Mutations in a minibinder against probable inactive acireductone dioxygenase 1

Target, probable inactive acireductone dioxygenase 1 from Rhabditida (possibly one domain of it): MQIWHMEPFPCGDRRLPHHVFPPKKITTTQLGQLAGVQYYKVDLDDTASMKKRLSAVKTEKNVTFTDMFTVSETMLEFDDKMEQFYEPQVQKEDVISLVVEGTCYYDVEPEDDSWIRVQVEKGDLIVIPKGLSHRFTTTPQNFVKIQRFFSRKVEGNQG

Starting binder, 65 residues: MSSSEKLEKLLELIRERGYEAEIEGDYIIAPGEDLFNELQEIEEYDGIPVVFVVVDDKFFVFIDD

Co-folded model of the target and the binder:
Amino acid sequence: MQIWHMEPFPCGDRRLPHHVFPPKKITTTQLGQLAGVQYYKVDLDDTASMKKRLSAVKTEKNVTFTDMFTVSETMLEFDDKMEQFYEPQVQKEDVISLVVEGTCYYDVEPEDDSWIRVQVEKGDLIVIPKGLSHRFTTTPQNFVKIQRFFSRKVEGNQG
Amino acid sequence: MSSSEKLEKLLELIRERGYEAEIEGDYIIAPGEDLFNELQEIEEYDGIPVVFVVVDDKFFVFIDD
Repeated sequence: MQIWHMEPFPCGDRRLPHHVFPPKKITTTQLGQLAGVQYYKVDLDDTASMKKRLSAVKTEKNVTFTDMFTVSETMLEFDDKMEQFYEPQVQKEDVISLVVEGTCYYDVEPEDDSWIRVQVEKGDLIVIPKGLSHRFTTTPQNFVKIQRFFSRKVEGNQG
Repeated sequence: MSSSEKLEKLLELIRERGYEAEIEGDYIIAPGEDLFNELQEIEEYDGIPVVFVVVDDKFFVFIDD
């Protein structure tokens, strides 16, 4: 997982890195301090590690429902959906996402117009706290599979 | 009920629904994602608490004890 401050008002393709200049990367600890975002590494090649982390998340977040959120170029209405996913949003519940394949960006806005971009990769479990403004996109590879975890069943949730 | 007995019961329930699955050590494995649609509403499968993940087109189900 890599994390950086984004340039203000980025131009062009949303799937480009958009680092502030000079580049300003931050640690997972700093992400937690700045935005309240939690991170857990899940070793997807180790079944004991998978079980332990999934059980802990289920207990800590009162998870009652999961789904699979897949983004690929072959999806119906890909361009419109990608625009929709990039609209800033706030959720009433924590956003809990485990990337099982591919790569995505979650951007978080702890301060108005001050975005932090999180590159979330295979084996990264991210928790975006409820009430935090966030948005979603992919890298230029246009592919990610995310297992999402919910404390309630929510239809139409964007990721 | 022991964890082994829970796994055996869970495997039986999965197979009754038409899915191919196997016990592998202390978890259940199945090919593909199709079982996901059955387990989305099953935080406790017939009173057996579970957690699950899909990785590399394989479905892993663990007893959540």

The site on the target combined a helical face (T47, M50, K51, L54, S55, K58), a strand running from T64 to M68, and nearby strand residues including K145 and Q147. The binder laid V51, V53, F60 and F62 against the helical face and F36 across the strands, with salt bridges to target lysines around them. All structures and binding effects described here were predicted by computation, and none was measured. Each mutant was built on the baseline, the best design up to that point, and compared with it.

1. V55I was expected to reduce affinity. The larger side chain kept its contact with target L44 and reached M50, but binder F60 lost M50, and binder D56 came near the like-charged target E101. The extra methyl group may have disturbed its neighbours.

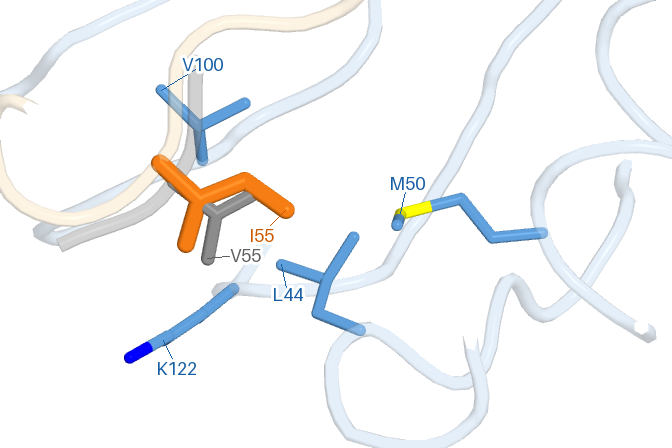
V55I with target L44, M50, V100 and K122, showing the old side chain in gray, the new one in orange and target residues in blue. Throughout, dashed lines are the polar contacts of just the one model drawn; a bond that most other predictions lack is treated as absent in the text.

2. With E41Q+V51Q, computed binding went down sharply. The mutant could not be placed reliably on the target. Binder E41 had made no steady contact, whereas V51 had rested against target L54 and K58. A polar amide at that hydrophobic contact was the likelier cause, though the mutations were not separated.

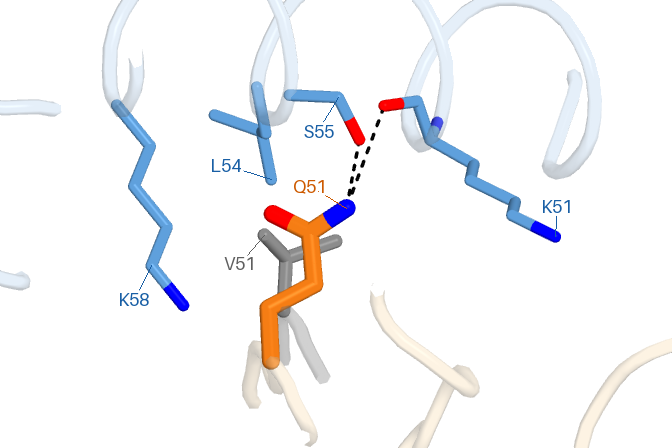
V51Q with target K51, L54, S55 and K58.

3. Q40H+V50I was expected to be a stronger binder and became the baseline. Binder residue 40 exchanged contact with target F65 for a hydrogen bond between its backbone and that of T66. Binder I50 kept the backbone hydrogen bond to target K58. Pairing with the target strand may have helped, but neither mutation could be credited alone.

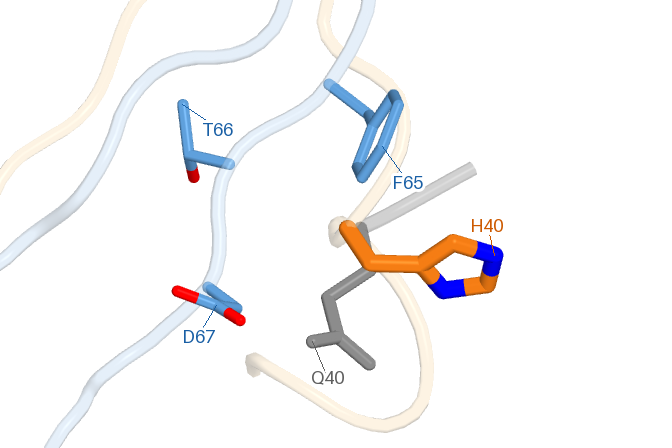
Q40H with target F65, T66 and D67.

4. V55I, repeated on the new baseline, again had a negative predicted effect. Isoleucine added target M50 to its L44 contact, while binder D56 lost its salt bridge to target K122 and once more approached E101. The recurrence suggested that extra bulk here shifted the adjoining loop unfavorably.

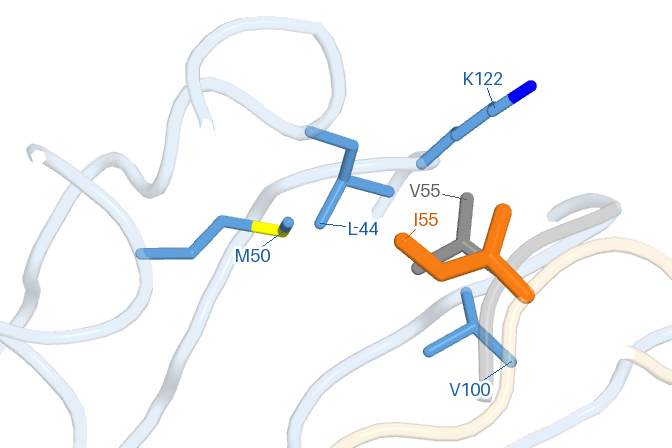
V55I with target L44, M50, V100 and K122.

5. H40G+D64E was expected to be a much weaker binder. G40 retained the backbone bond to target T66. E64 kept the salt bridge to target K58 but lost the hydrogen bond to S55, and binder V51 lost contact with that lysine. Glycine's flexibility, the longer acid, or both could have been responsible.

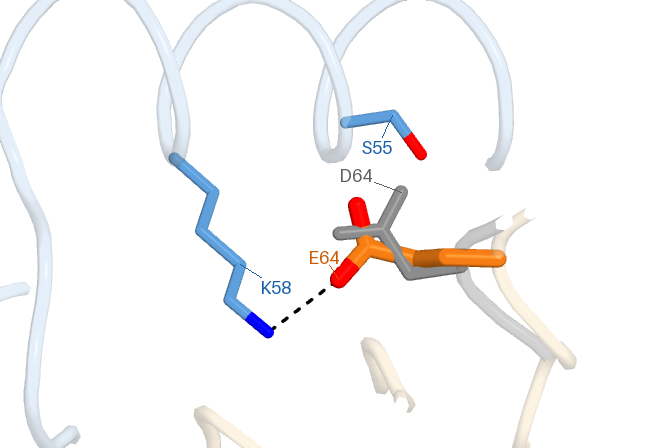
D64E with target S55 and K58.

6. I42A+F52I lowered computed binding. Binder I42 had nestled among target K58, V63, T64 and T66, with backbone hydrogen bonds to K58 and T64, whereas alanine only grazed T64. Binder I52 kept the backbone bond to target Q147 and added contact with T66. Losing the loop's hydrophobic anchor seemed the more plausible cause.

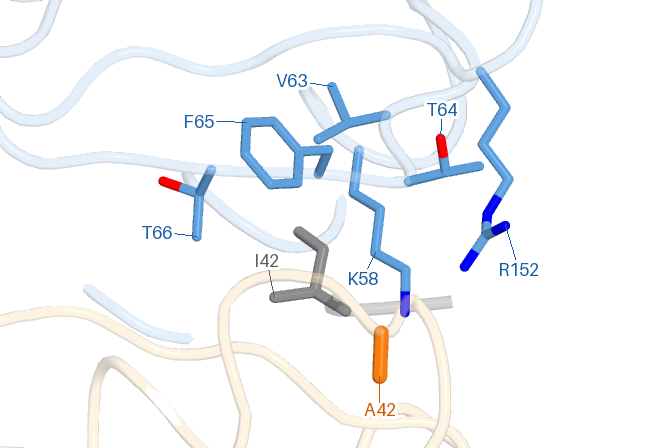
I42A with target K58, V63, T64, F65 and T66.

7. For N37S, the predicted effect was negative. Neither side chain at this binder helix position touched the target steadily, and binder D57 gained a salt bridge to target K145. The contacts did not explain the decline.

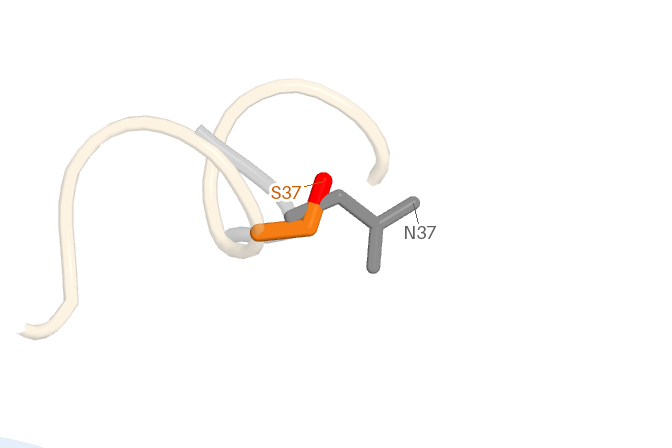
N37S, with no target residue near enough to be drawn.

8. H40Q+D46E was expected to enhance affinity and was carried forward. The restored Q40 touched target F65, kept the backbone pairing with T66 and made a further hydrogen bond to the T66 backbone. Binder E41 also reached target F65, and binder D57 paired with target K145. Residue 46 had no steady target contact in either form, but an indirect contribution remained possible, since Q40 had lacked those hydrogen bonds in the starting design.

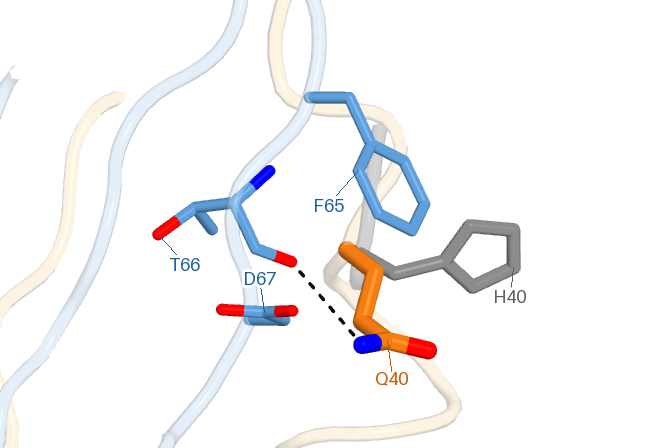
H40Q with target F65, T66 and D67.

9. F36Y+V53I sent computed binding far down. Y36 formed hydrogen bonds along target T66 to M68 but lost Q147, while I53 extended beyond target M50 and L54 to V100 and Q147. Meanwhile, binder Q40 lost its additional bond to target T66, and binder E43 its backbone pairing with target T64. The added bulk may have gained local contacts at the expense of the loop's fit.

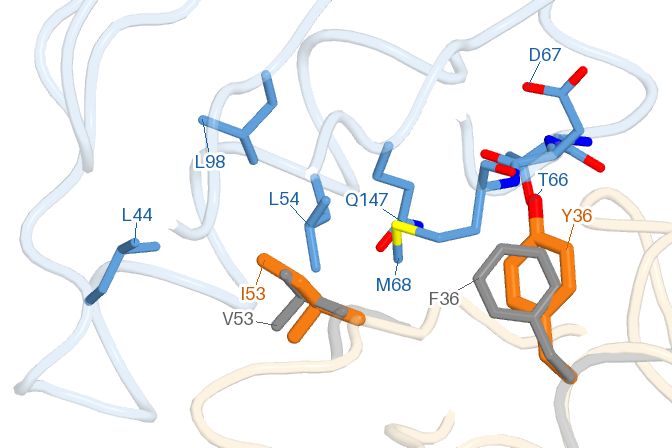
F36Y and V53I with target L44, L54, T66, D67, M68, L98 and Q147.

10. Y27I+V54L had a strongly negative predicted effect. I27 still touched target T47, and L54 still met target M68 and bonded to Q147 through its backbone. The losses lay elsewhere: the same Q40 and E43 hydrogen bonds disappeared from the binder loop, and binder V53 left target M50. Binder D56 also approached target E101. Poorer overall seating was a possible explanation.

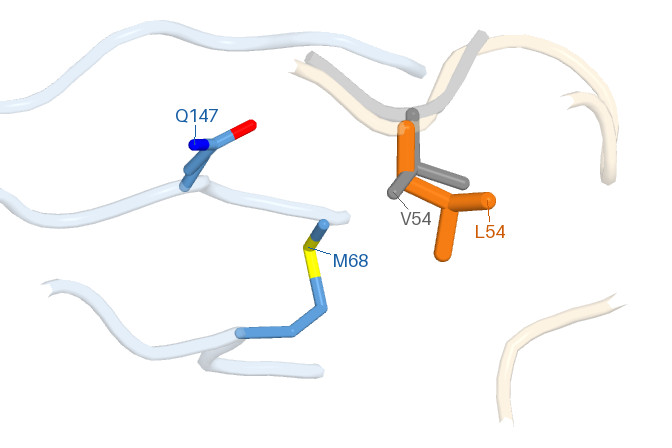
V54L with target M68 and Q147.

11. V51Y was expected to reduce affinity greatly. Tyrosine kept the contacts with target L54 and K58 and added S55, but binder I42 lost its backbone bonds to target K58 and T64 and its contact with V63. The ring probably crowded the neighbouring loop.

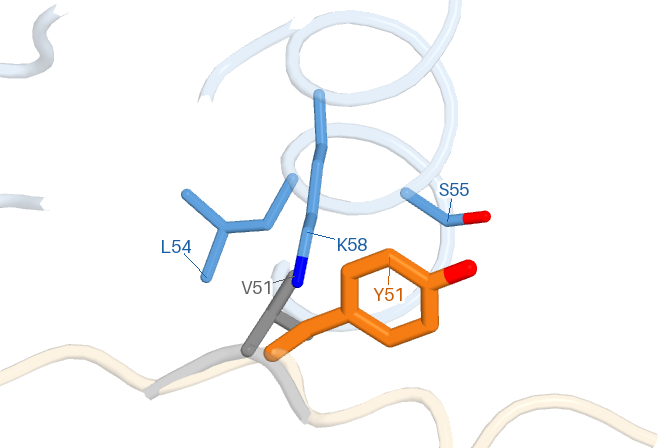
V51Y with target L54, S55 and K58.

12. F62V was expected to be a far weaker binder, and no dependable bound arrangement emerged. The phenylalanine had covered target T47, M50 and K51. Valine was presumably too short to span that stretch of helix.

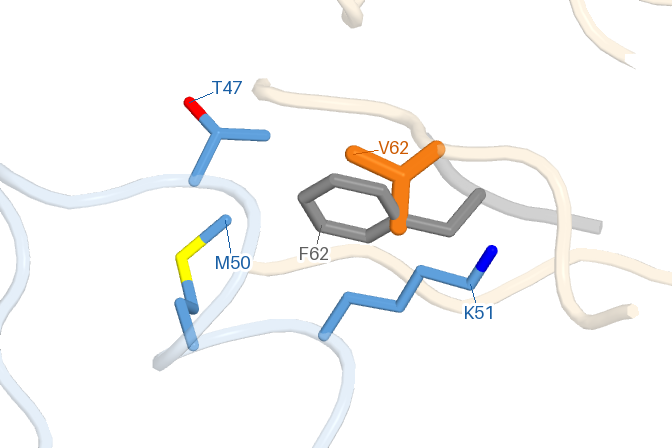
F62V with target T47, M50 and K51.

13. Computed binding went down with E43Q. Glutamine still touched target T64 and gained V63 and a backbone bond to K58, but binder residues 42 and 43 both lost their backbone pairing with target T64. The new contacts apparently did not make up for it.

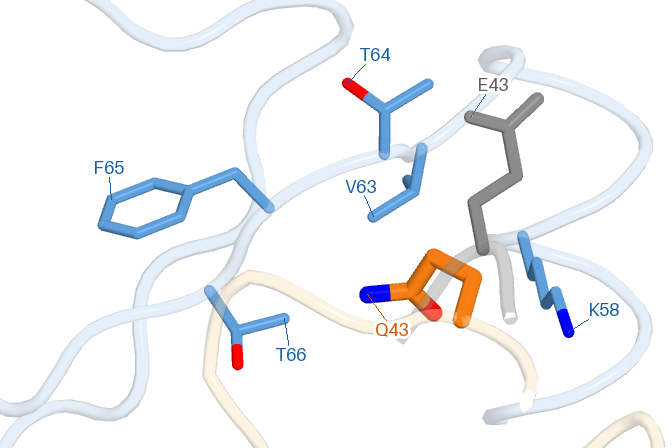
E43Q with target K58, V63, T64, F65 and T66.

14. The predicted effect of V53N was large and negative. Asparagine lay against target M50 and L54 as valine had, and binder E43 lost its backbone bond to target T64. Burying an amide among nonpolar side chains probably cost hydration without supplying a hydrogen-bond partner.

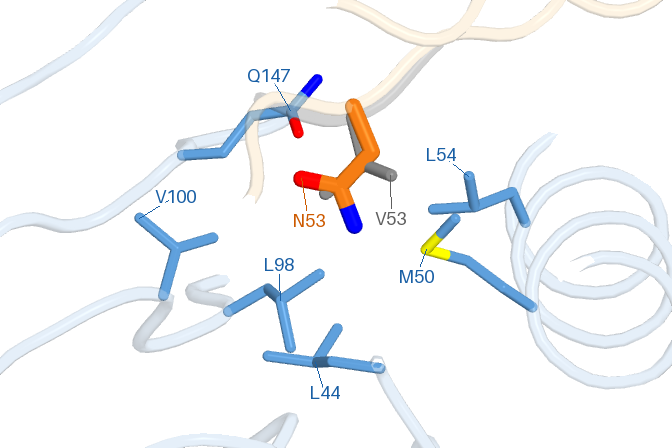
V53N with target L44, M50, L54, L98, V100 and Q147.

15. P49Q was expected to be a weaker binder. Proline had only brushed target K58, whereas glutamine hydrogen-bonded to it, and binder D64 lost its close packing with that lysine. Proline's restraint on the loop may have been worth more than the new bond.

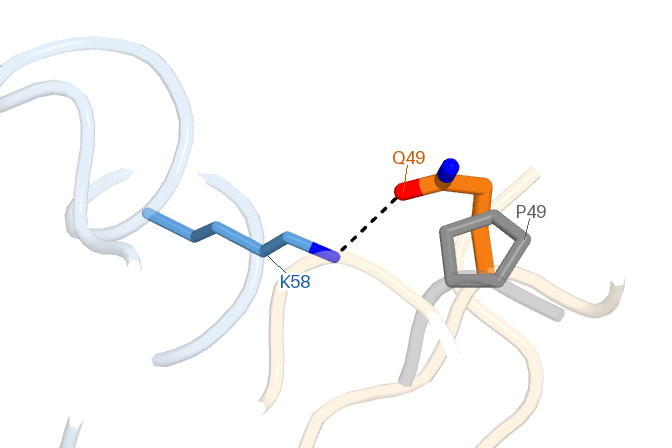
P49Q with target K58.

16. E43L was expected to reduce affinity. Glutamate had touched target T64 and paired with its backbone, but leucine made no lasting contact. Binder Q40, E41 and I42 also lost interactions with target T66, F65 and K58, respectively, suggesting that the whole loop had loosened.

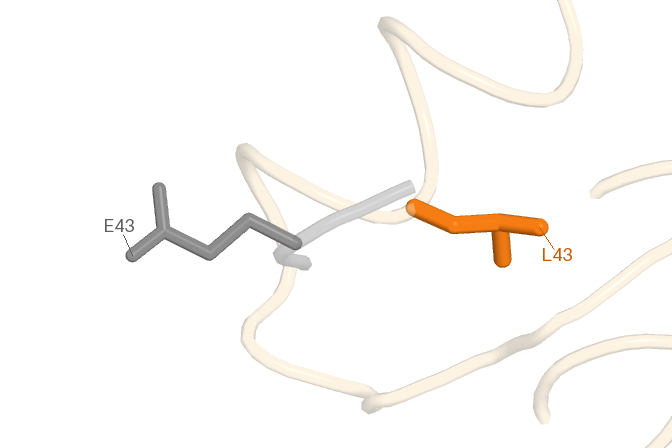
E43L, with the old binder overlaid on the new pose and no target residue near enough to be drawn.

17. With F52S, computed binding went up, and the mutant became the baseline. Serine gave up the ring's contact with target T66 but kept the backbone bond to Q147. Binder V51 gained target S55, while binder D57 lost its salt bridge to target K145. A smaller side chain may have let the strand settle better, although the contacts offered little evidence for this.

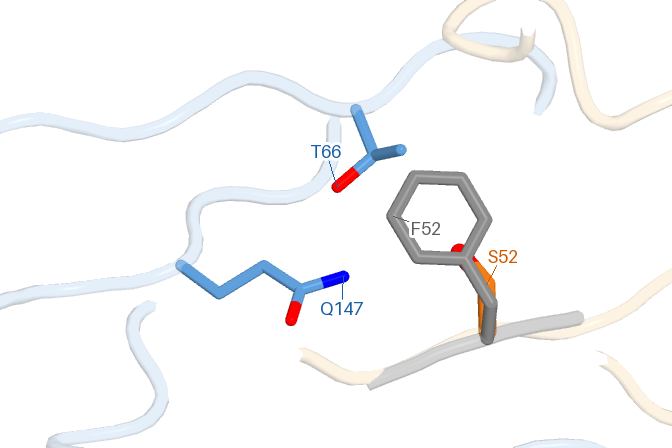
F52S with target T66 and Q147.

The best design carried D46E+V50I+F52S, with position 40 back at its original glutamine. It was expected to be a much stronger binder than the start, and its interface was predicted with confidence.

Final binder: MSSSEKLEKLLELIRERGYEAEIEGDYIIAPGEDLFNELQEIEEYEGIPIVSVVVDDKFFVFIDD

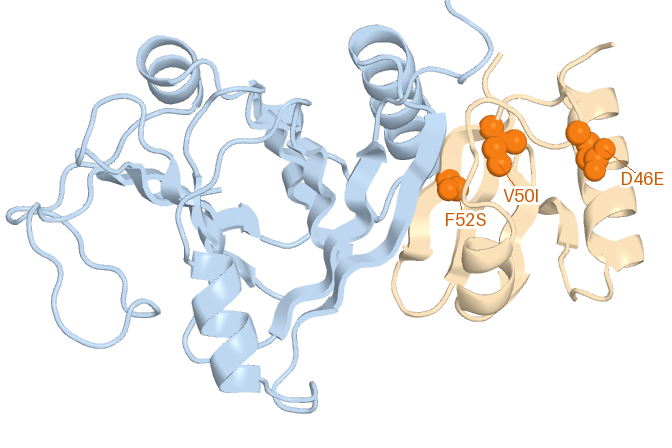
The final complex, with the target in pale blue, the binder in pale orange and side chains that differ from the start as orange spheres.

The predictions favored closely fitted hydrophobic side chains against the target's helical face and adjoining L44: valines at binder positions 51, 53 and 55, and phenylalanine at 62. Along target T64 to M68, they favored binder F36 and a loop in which Q40, I42 and E43 paired with the target backbone, with isoleucine supplying nonpolar bulk and glutamate preferred to glutamine or leucine at 43.

Binder positions 50, 52 and 54 hydrogen-bonded through their backbones to target K58 or Q147, and a small serine suited position 52. Binder E33, D56 and D64 supplied acidic partners for target K145, K122 and K58, respectively. Binder N37 and P49 were worth keeping despite little direct contact.

The predictions argued against polar residues or extra bulk at binder positions 51, 53 and 55, against shrinking F62 or, less certainly, I42, and against changes that brought binder D56 toward target E101. New contacts did not improve computed binding when they came with weaker backbone pairing to the target strand.